Biochemist: The target is an AraC family transcriptional regulator from Escherichia coli, and the site mixes greasy side chains with charged ones, many of them arginines. How does a minibinder cover the grease without stranding the charges?
Target sequence: MLQRMTINAILKYIEDNIESVRVDINKLVRYSGYSRRYLQLLFKKHMGKTLGEYIQLRRVTRAAVLLRLTKLSINSVSERLLYDSQQTFTREFKKHTGYTPLQYRKMVYGFFSKNNRL
Starting binder, 69 residues: SEEEMKKKKKQLEFLLGILFDLDKIGKAFEEGNPVLKEEEIVKEEYEKVKKQAVESLEKVIEEMEELEQ

Predicted complex (target, then binder):
Amino acid sequence: MLQRMTINAILKYIEDNIESVRVDINKLVRYSGYSRRYLQLLFKKHMGKTLGEYIQLRRVTRAAVLLRLTKLSINSVSERLLYDSQQTFTREFKKHTGYTPLQYRKMVYGFFSKNNRL
Amino acid sequence: SEEEMKKKKKQLEFLLGILFDLDKIGKAFEEGNPVLKEEEIVKEEYEKVKKQAVESLEKVIEEMEELEQ
Repeated sequence: MLQRMTINAILKYIEDNIESVRVDINKLVRYSGYSRRYLQLLFKKHMGKTLGEYIQLRRVTRAAVLLRLTKLSINSVSERLLYDSQQTFTREFKKHTGYTPLQYRKMVYGFFSKNNRL
Repeated sequence: SEEEMKKKKKQLEFLLGILFDLDKIGKAFEEGNPVLKEEEIVKEEYEKVKKQAVESLEKVIEEMEELEQ
């Protein structure tokens, strides 16, 4: 279906840009050739989330990977993922994972707290 | 219960995202193109984290199966 082709292009754009450039919804709209409203409906239908919700989830997920794989400071992780501040990053990360970034980095066993705030 | 299952489904979604990112990083290693150039990801640490993510995923799936019987 044409809708699946468009969603795959959106997903590739997000993945290619999640770390190095703030994902620009306006550029994505222009690149896709669809209206913003249609893209949101298409994305919600196929992914069960709005475009913005998906981008936030992917940024938090990528942050989790960076916290476990690298020795980057918490501030460096927040800057790499283009959060406005370390404080904003910490709040958003805790909201999605149930842990602060520092707590998450120190976890010994897997990727979830027993509280399972996600 | 339904609440427990919803919680496990959210955990599953998060872990699938983690594994998607790890797969992308692993492919970059094979291609010789560093995805995280400044961080110097060590291949040994990558493999350790990947194993932990896979084990976490398997545990969540087992727990979901137990909830469904």

Structural biologist: Its first helix lies along the site, with further contacts from the other helices and a loop. Every structure and effect here is predicted, with no binding measurements behind it. Each trial alters the working design, the best binder so far.

Biochemist: Any predicted binding penalty from F14E?

Structural biologist: Yes, a large one, so F14 stays. Its ring sits among the target's A64, T97, Y104 and F112, and with glutamate the binder cannot be placed reliably. Putting a charge into that largely nonpolar pocket is probably too costly.

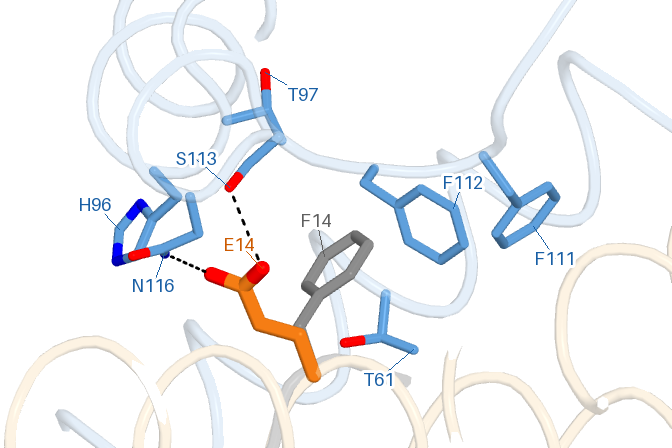
F14E near the target's T61, T97, F111 and F112, with the old side chain gray, the new one orange and target residues blue. Dashes in these pictures mark polar contacts in a single prediction; a bond that most other predictions lack is treated as absent in the text.

Biochemist: Would K10M be expected to hurt how the binder sticks?

Structural biologist: No, likely no real effect. Neither lysine nor methionine at this first-helix position keeps hold of the target, so the added grease apparently has nothing to cover. K10 stays.

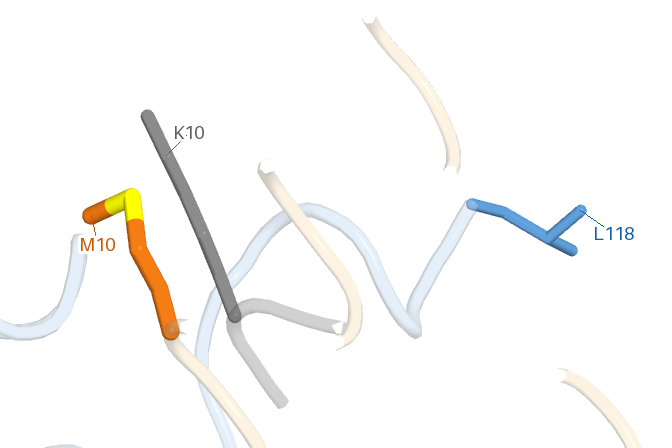
K10M with the target's L118.

Biochemist: True or false: Y46W weakens predicted binding.

Structural biologist: False, it strengthens it. In the binder's third helix, tyrosine only grazes the target's L69, whereas tryptophan rests against it. The broader ring probably covers that leucine better, although the binder's I41 loses its own contact there. Y46W enters the working design.

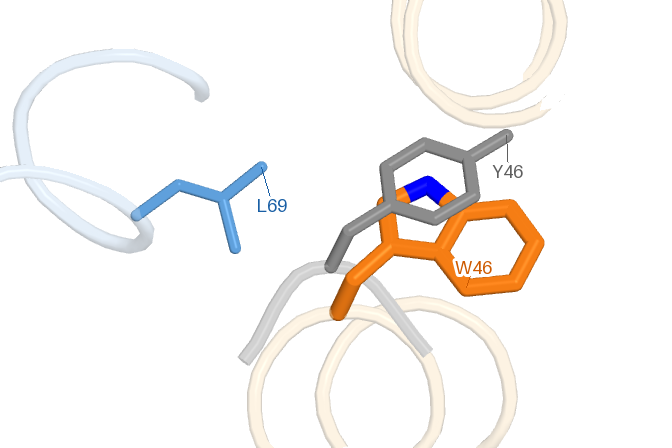
Y46W with the target's L69.

Biochemist: What happens to modelled binding with G17L?

Structural biologist: It improves, and we keep L17. Glycine in the first helix hardly reaches the target's R58 and T61; leucine lies against both, and against L57. It probably fills a gap, and leucine also favors a helix more than glycine does. The binder's I41 regains the target's L69 too.

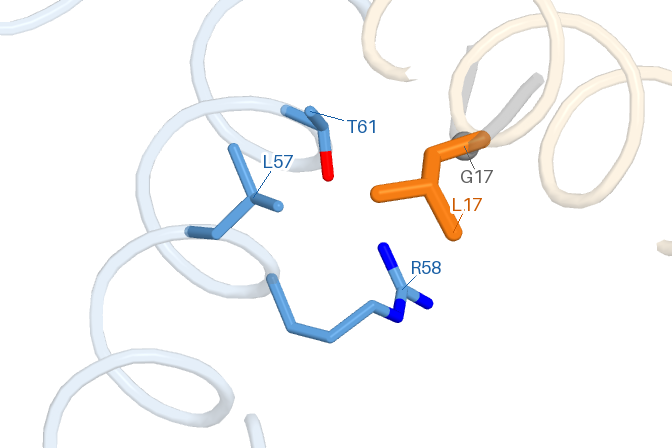
G17L with the target's L57, R58 and T61.

Biochemist: Any penalty expected from K7E+Q52A?

Structural biologist: None, and no bonus either, so neither is kept. Binder position 7 gives up a hydrogen bond to the target's N116 backbone and just brushes R117 and L118. In the third helix, A52 still touches the target's F111 but loses glutamine's hydrogen bonds to R68 and the V108 backbone. Either those bonds matter little or the swaps offset each other.

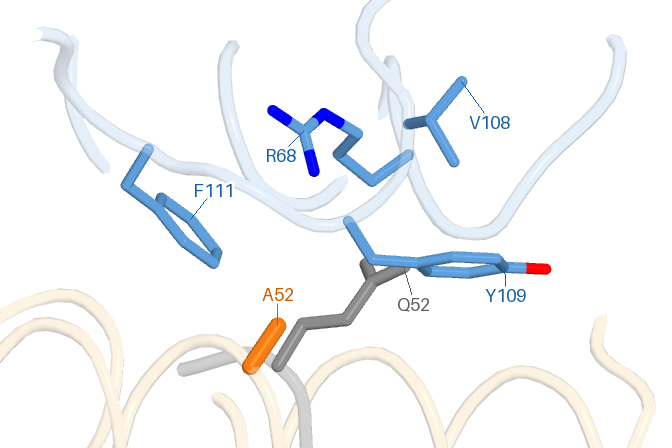
Q52A with the target's R68, V108, Y109 and F111.

Biochemist: Would K7E alone hurt in the predictions?

Structural biologist: No, binding looks much the same, and K7 stays. The bond to the target's N116 backbone goes, and glutamate finds no lasting partner. That bond seems dispensable, which argues against two large effects cancelling in the previous trial.

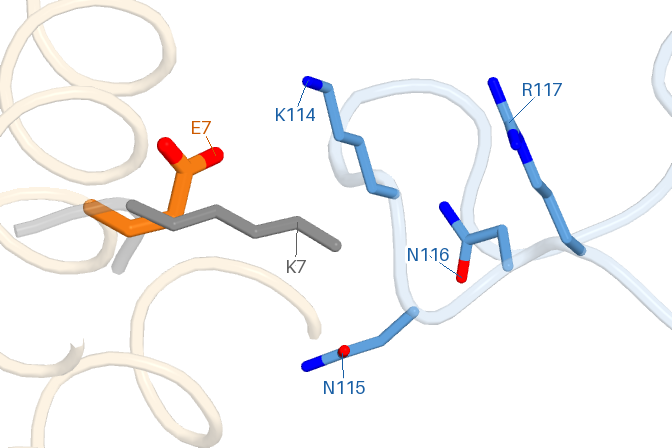
K7E with the target's K114, N115, N116 and R117.

Biochemist: True or false: E13H makes this a weaker binder in the model.

Structural biologist: True, so we retain E13. This first-helix glutamate forms a salt bridge with the target's K49 and leans on L57, while histidine only skims both. Being mostly neutral, histidine is probably a poor partner for the lysine. The binder's K7 and Q11 also lose contacts with the target's tail.

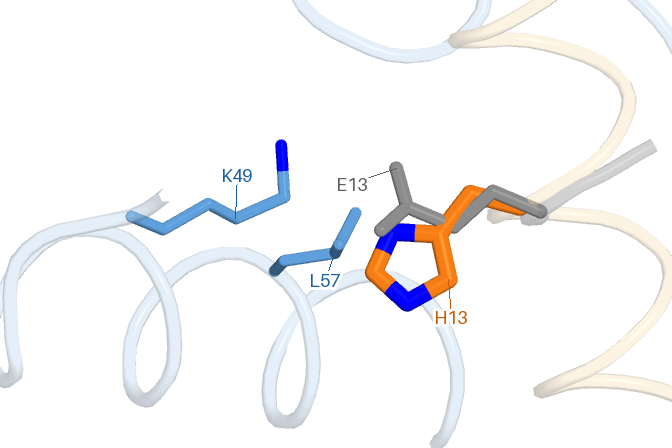
E13H with the target's K49 and L57.

Biochemist: What does L15F+D21A do to predicted binding?

Structural biologist: It deteriorates sharply, with no dependable placement of the binder, and both swaps are dropped. In the first helix, L15 nestles against the target's F111 and F112, and D21 makes salt bridges with R58 and R62. Phenylalanine might crowd those rings, and alanine cannot pair with arginines, but this trial cannot divide the blame.

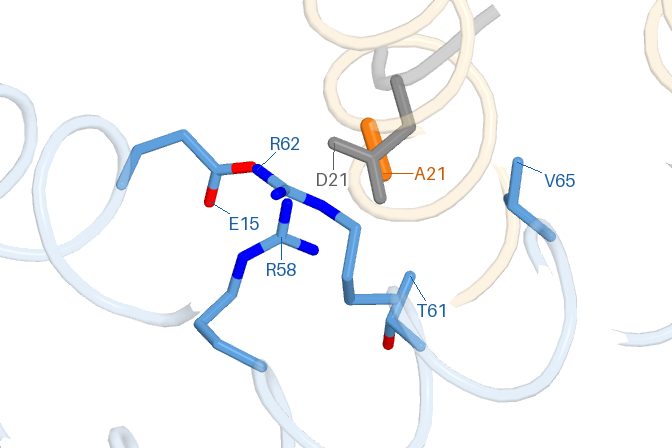
D21A with the target's E15, R58, T61, R62 and V65.

Biochemist: Any computed penalty from E40R+I41W, in the binder's loop?

Structural biologist: Yes, a penalty, so neither goes forward. E40 skirts the target's L69, T70 and L72, whereas arginine has no stable contact. Tryptophan keeps I41's contact with the target's L69 but trades T70 for K71. Extra bulk or positive charge could be unwelcome here, though the two swaps aren't separated.

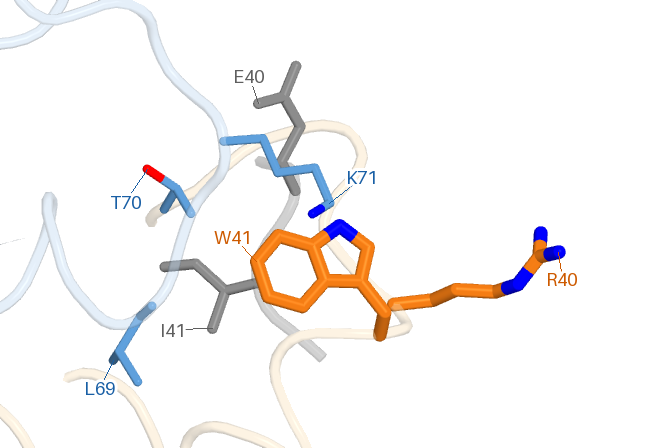
E40R+I41W with the target's L69, T70 and K71, the old binder laid onto the new pose.

Biochemist: Would I18V+I61L be predicted to hurt?

Structural biologist: No, it should help, actually, and both join the working design. In the first helix, valine keeps isoleucine's contacts with the target's V65 and F111 but lets go of T61, while the binder's F14 gains the target's V60. Binder position 61, in the third helix, has no regular target contact either way. The helices may settle more comfortably, but neither swap can claim the credit alone.

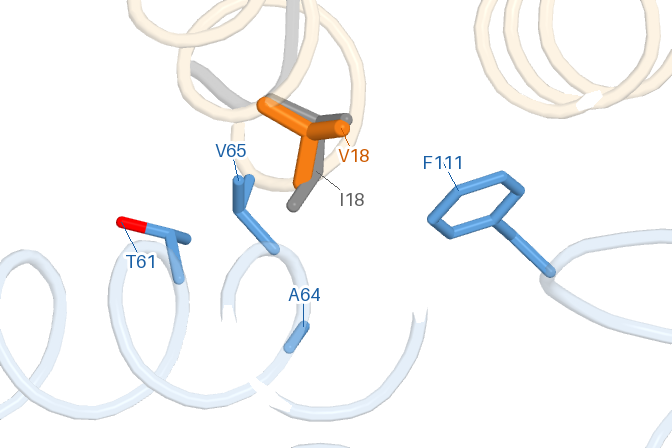
I18V with the target's T61, A64, V65 and F111.

Biochemist: True or false: L17A lowers predicted affinity.

Structural biologist: True, and by a lot, so L17 remains. Alanine reaches the target's T61 but no longer L57 or R58, and the binder's E39 comes away from the target's T70 and L72. Alanine is an excellent helix former, so leucine's advantage over both it and glycine probably comes from filling space.

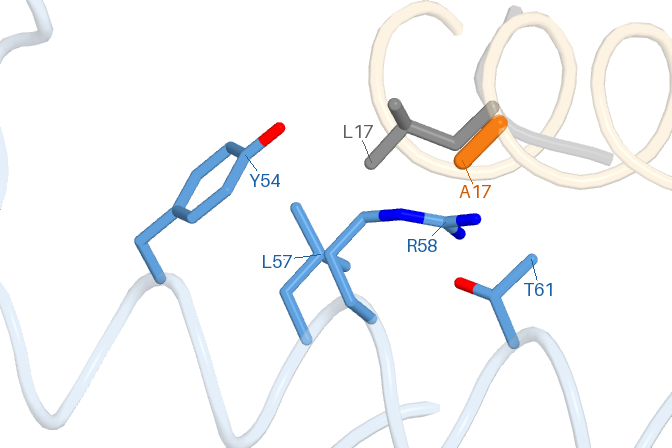
L17A with the target's Y54, L57, R58 and T61.

Biochemist: What is expected when the binder carries D21Y?

Structural biologist: Binding probably deteriorates, and we stay with D21. Tyrosine hydrogen-bonds to the target's E19, lies against R62 and V65, and removes aspartate's like-charge encounter with E15. But the salt bridges to R58 and R62 vanish, and they seem to be worth more. That also fits the earlier trial containing D21A, without clearing L15F.

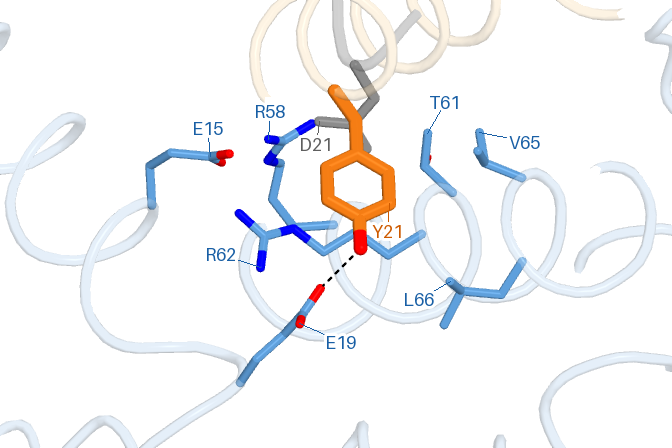
D21Y with the target's E15, E19, R58, R62 and V65.

Biochemist: Any predicted penalty from F20V?

Structural biologist: Yes, there is one, so F20 is retained. Its ring extends from the first helix to lie against the target's E15, and valine makes no persistent contact. Lost reach is a plausible cause, though valine also suits helices less well and several other contacts shift.

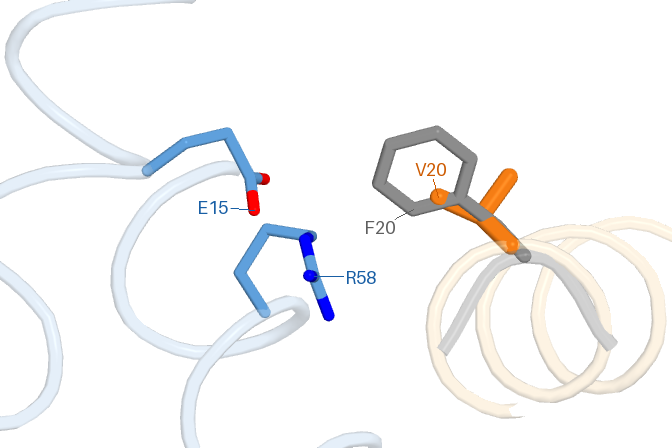
F20V with the target's E15 and R58.

Biochemist: Would E38A hurt modelled binding?

Structural biologist: Yes, it's predicted to hurt, and E38 stays. This second-helix glutamate forms a salt bridge with the target's R80, which alanine cannot. The neighboring E39 also loses its bridge to R80 and its contacts with the target's T70 and L72, suggesting that this whole acidic stretch loosens.

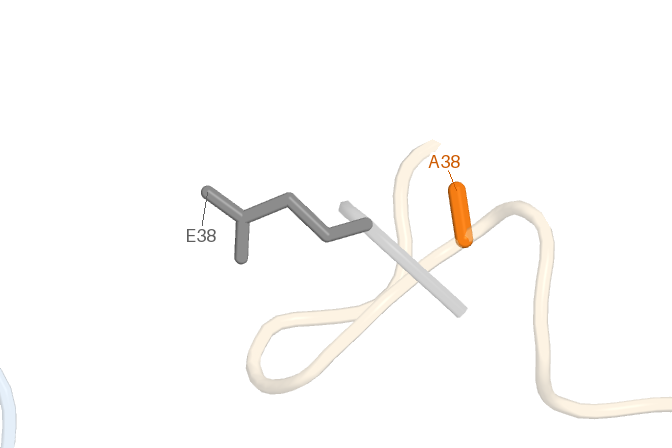
E38A, with the old binder laid onto the new pose and no target residue near enough to draw.

Biochemist: True or false: Q11F is predicted to weaken binding.

Structural biologist: True, so we keep Q11. In the first helix, glutamine touches the target's F112, and phenylalanine adds F111 and N116. Yet the binder's F14 and L15 both lose F112. The new ring may win its contacts at the expense of better-placed neighbors.

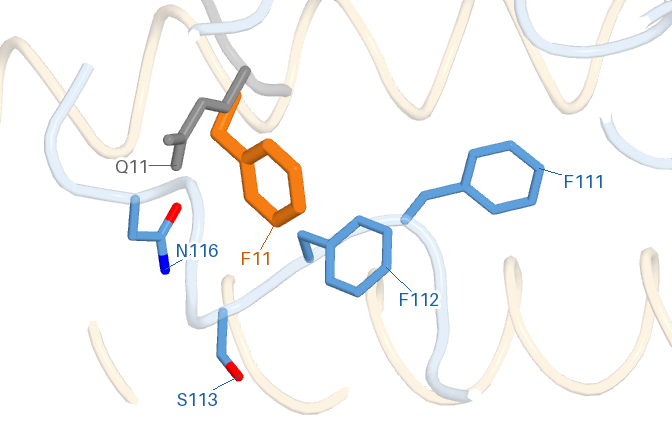
Q11F with the target's F111, F112, S113 and N116.

Biochemist: What happens to computed binding with E40G?

Structural biologist: It improves, and G40 goes into the working design. By now the binder's E40 has no consistent target contact, and glycine merely brushes the target's L69. A few contacts elsewhere even disappear, so the contacts don't explain the gain. Perhaps glycine lets the loop take a more comfortable shape.

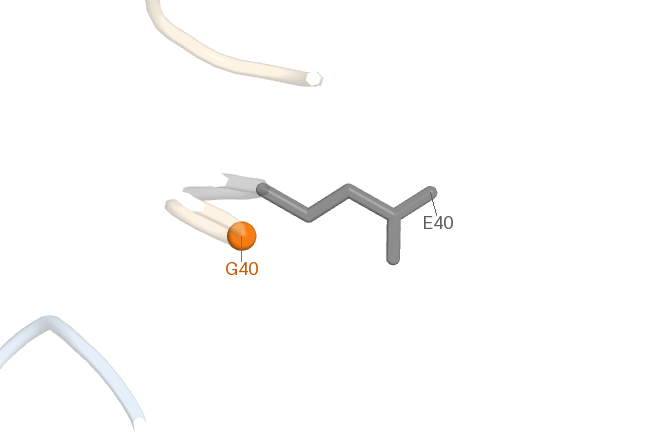
E40G, with no target residue close enough to draw.

Biochemist: Any penalty predicted for I25V?

Structural biologist: None, and no bonus, so I25 stays. This first-helix isoleucine lightly touches the target's V65 and L69, while valine sits more firmly against L69 alone. Either branched, nonpolar side chain seems adequate.

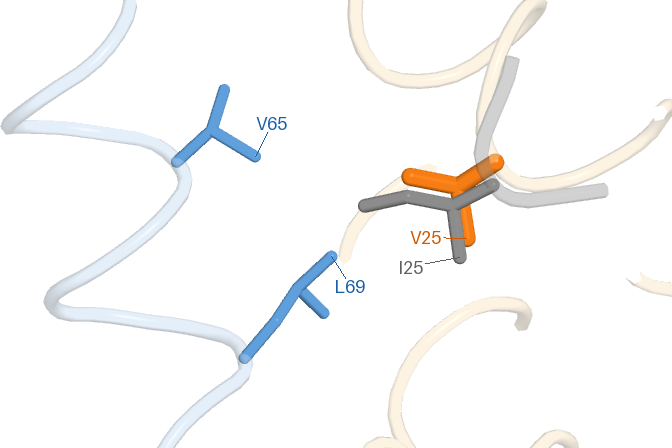
I25V with the target's V65 and L69.

Biochemist: Would Q52A by itself be expected to hurt?

Structural biologist: No, likely no real effect, and it isn't adopted. The hydrogen bonds to the target's R68 and V108 backbone go, leaving a faint touch on F111. As the paired trial suggested, those bonds seem to add little, perhaps because water can satisfy the same groups.

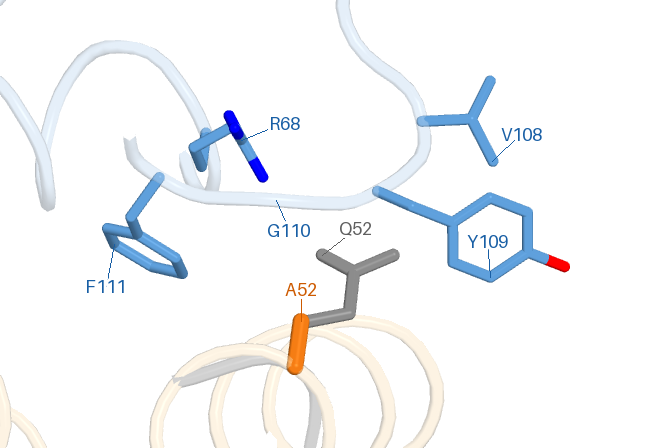
Q52A with the target's R68, V108, Y109 and F111.

Biochemist: True or false: Q52E gives a weaker binder in the predictions.

Structural biologist: False; binding barely shifts, and Q52 stays. Glutamate replaces glutamine's hydrogen bonds with a salt bridge to the target's R68 and a contact with Y109. With amide, acid and methyl all faring alike, this position appears tolerant, and a new salt bridge evidently need not pay.

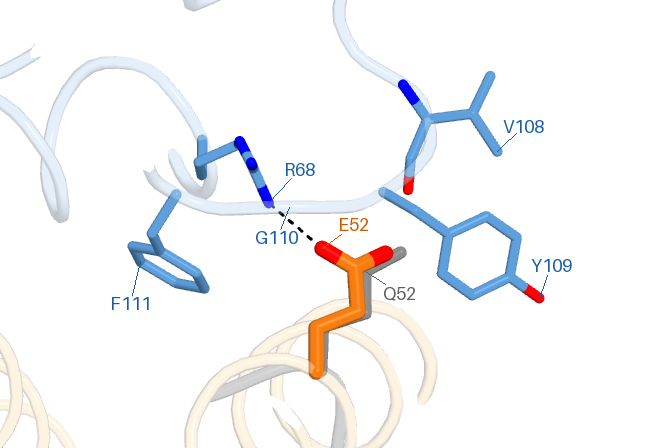
Q52E with the target's R68, V108, Y109 and F111.

Biochemist: Which design comes out best overall?

Structural biologist: The one carrying G17L+I18V+E40G+Y46W+I61L. It is predicted to bind far better than the starting binder, and its interface is modelled with confidence.
Final sequence: SEEEMKKKKKQLEFLLLVLFDLDKIGKAFEEGNPVLKEEGIVKEEWEKVKKQAVESLEKVLEEMEELEQ

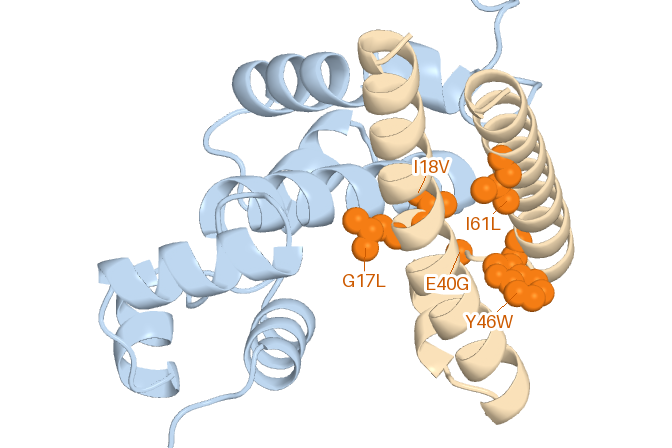
The whole final complex, with the target pale blue, the binder pale orange and side chains that differ from the start as orange spheres.

Biochemist: So what does this target want from a binder?

Structural biologist: The predictions favor a nonpolar face on the first helix: aromatic F14 by the target's A64, T97 and F112, and a leucine-sized residue at binder position 17 against the target's L57, R58 and T61. The binder's L15 and V18 cover the target's F111, though neither was varied alone. They also favor large rings at binder positions 20 and 46, against the target's E15 and L69 respectively, and glycine in the loop at 40.

Around that core, they favor acids facing the target's bases: binder E13 for K49, D21 for R58 and R62, and the E38 and E39 pair near R80, with E39 making that bridge in the final model. Binder positions 7, 10, 25 and 52 tolerate the swaps tried. The things to avoid are a charge at 14, a tiny side chain at 17, neutralizing E13, D21 or E38, and added bulk at 11 that disturbs its neighbors' hold on the target's F112.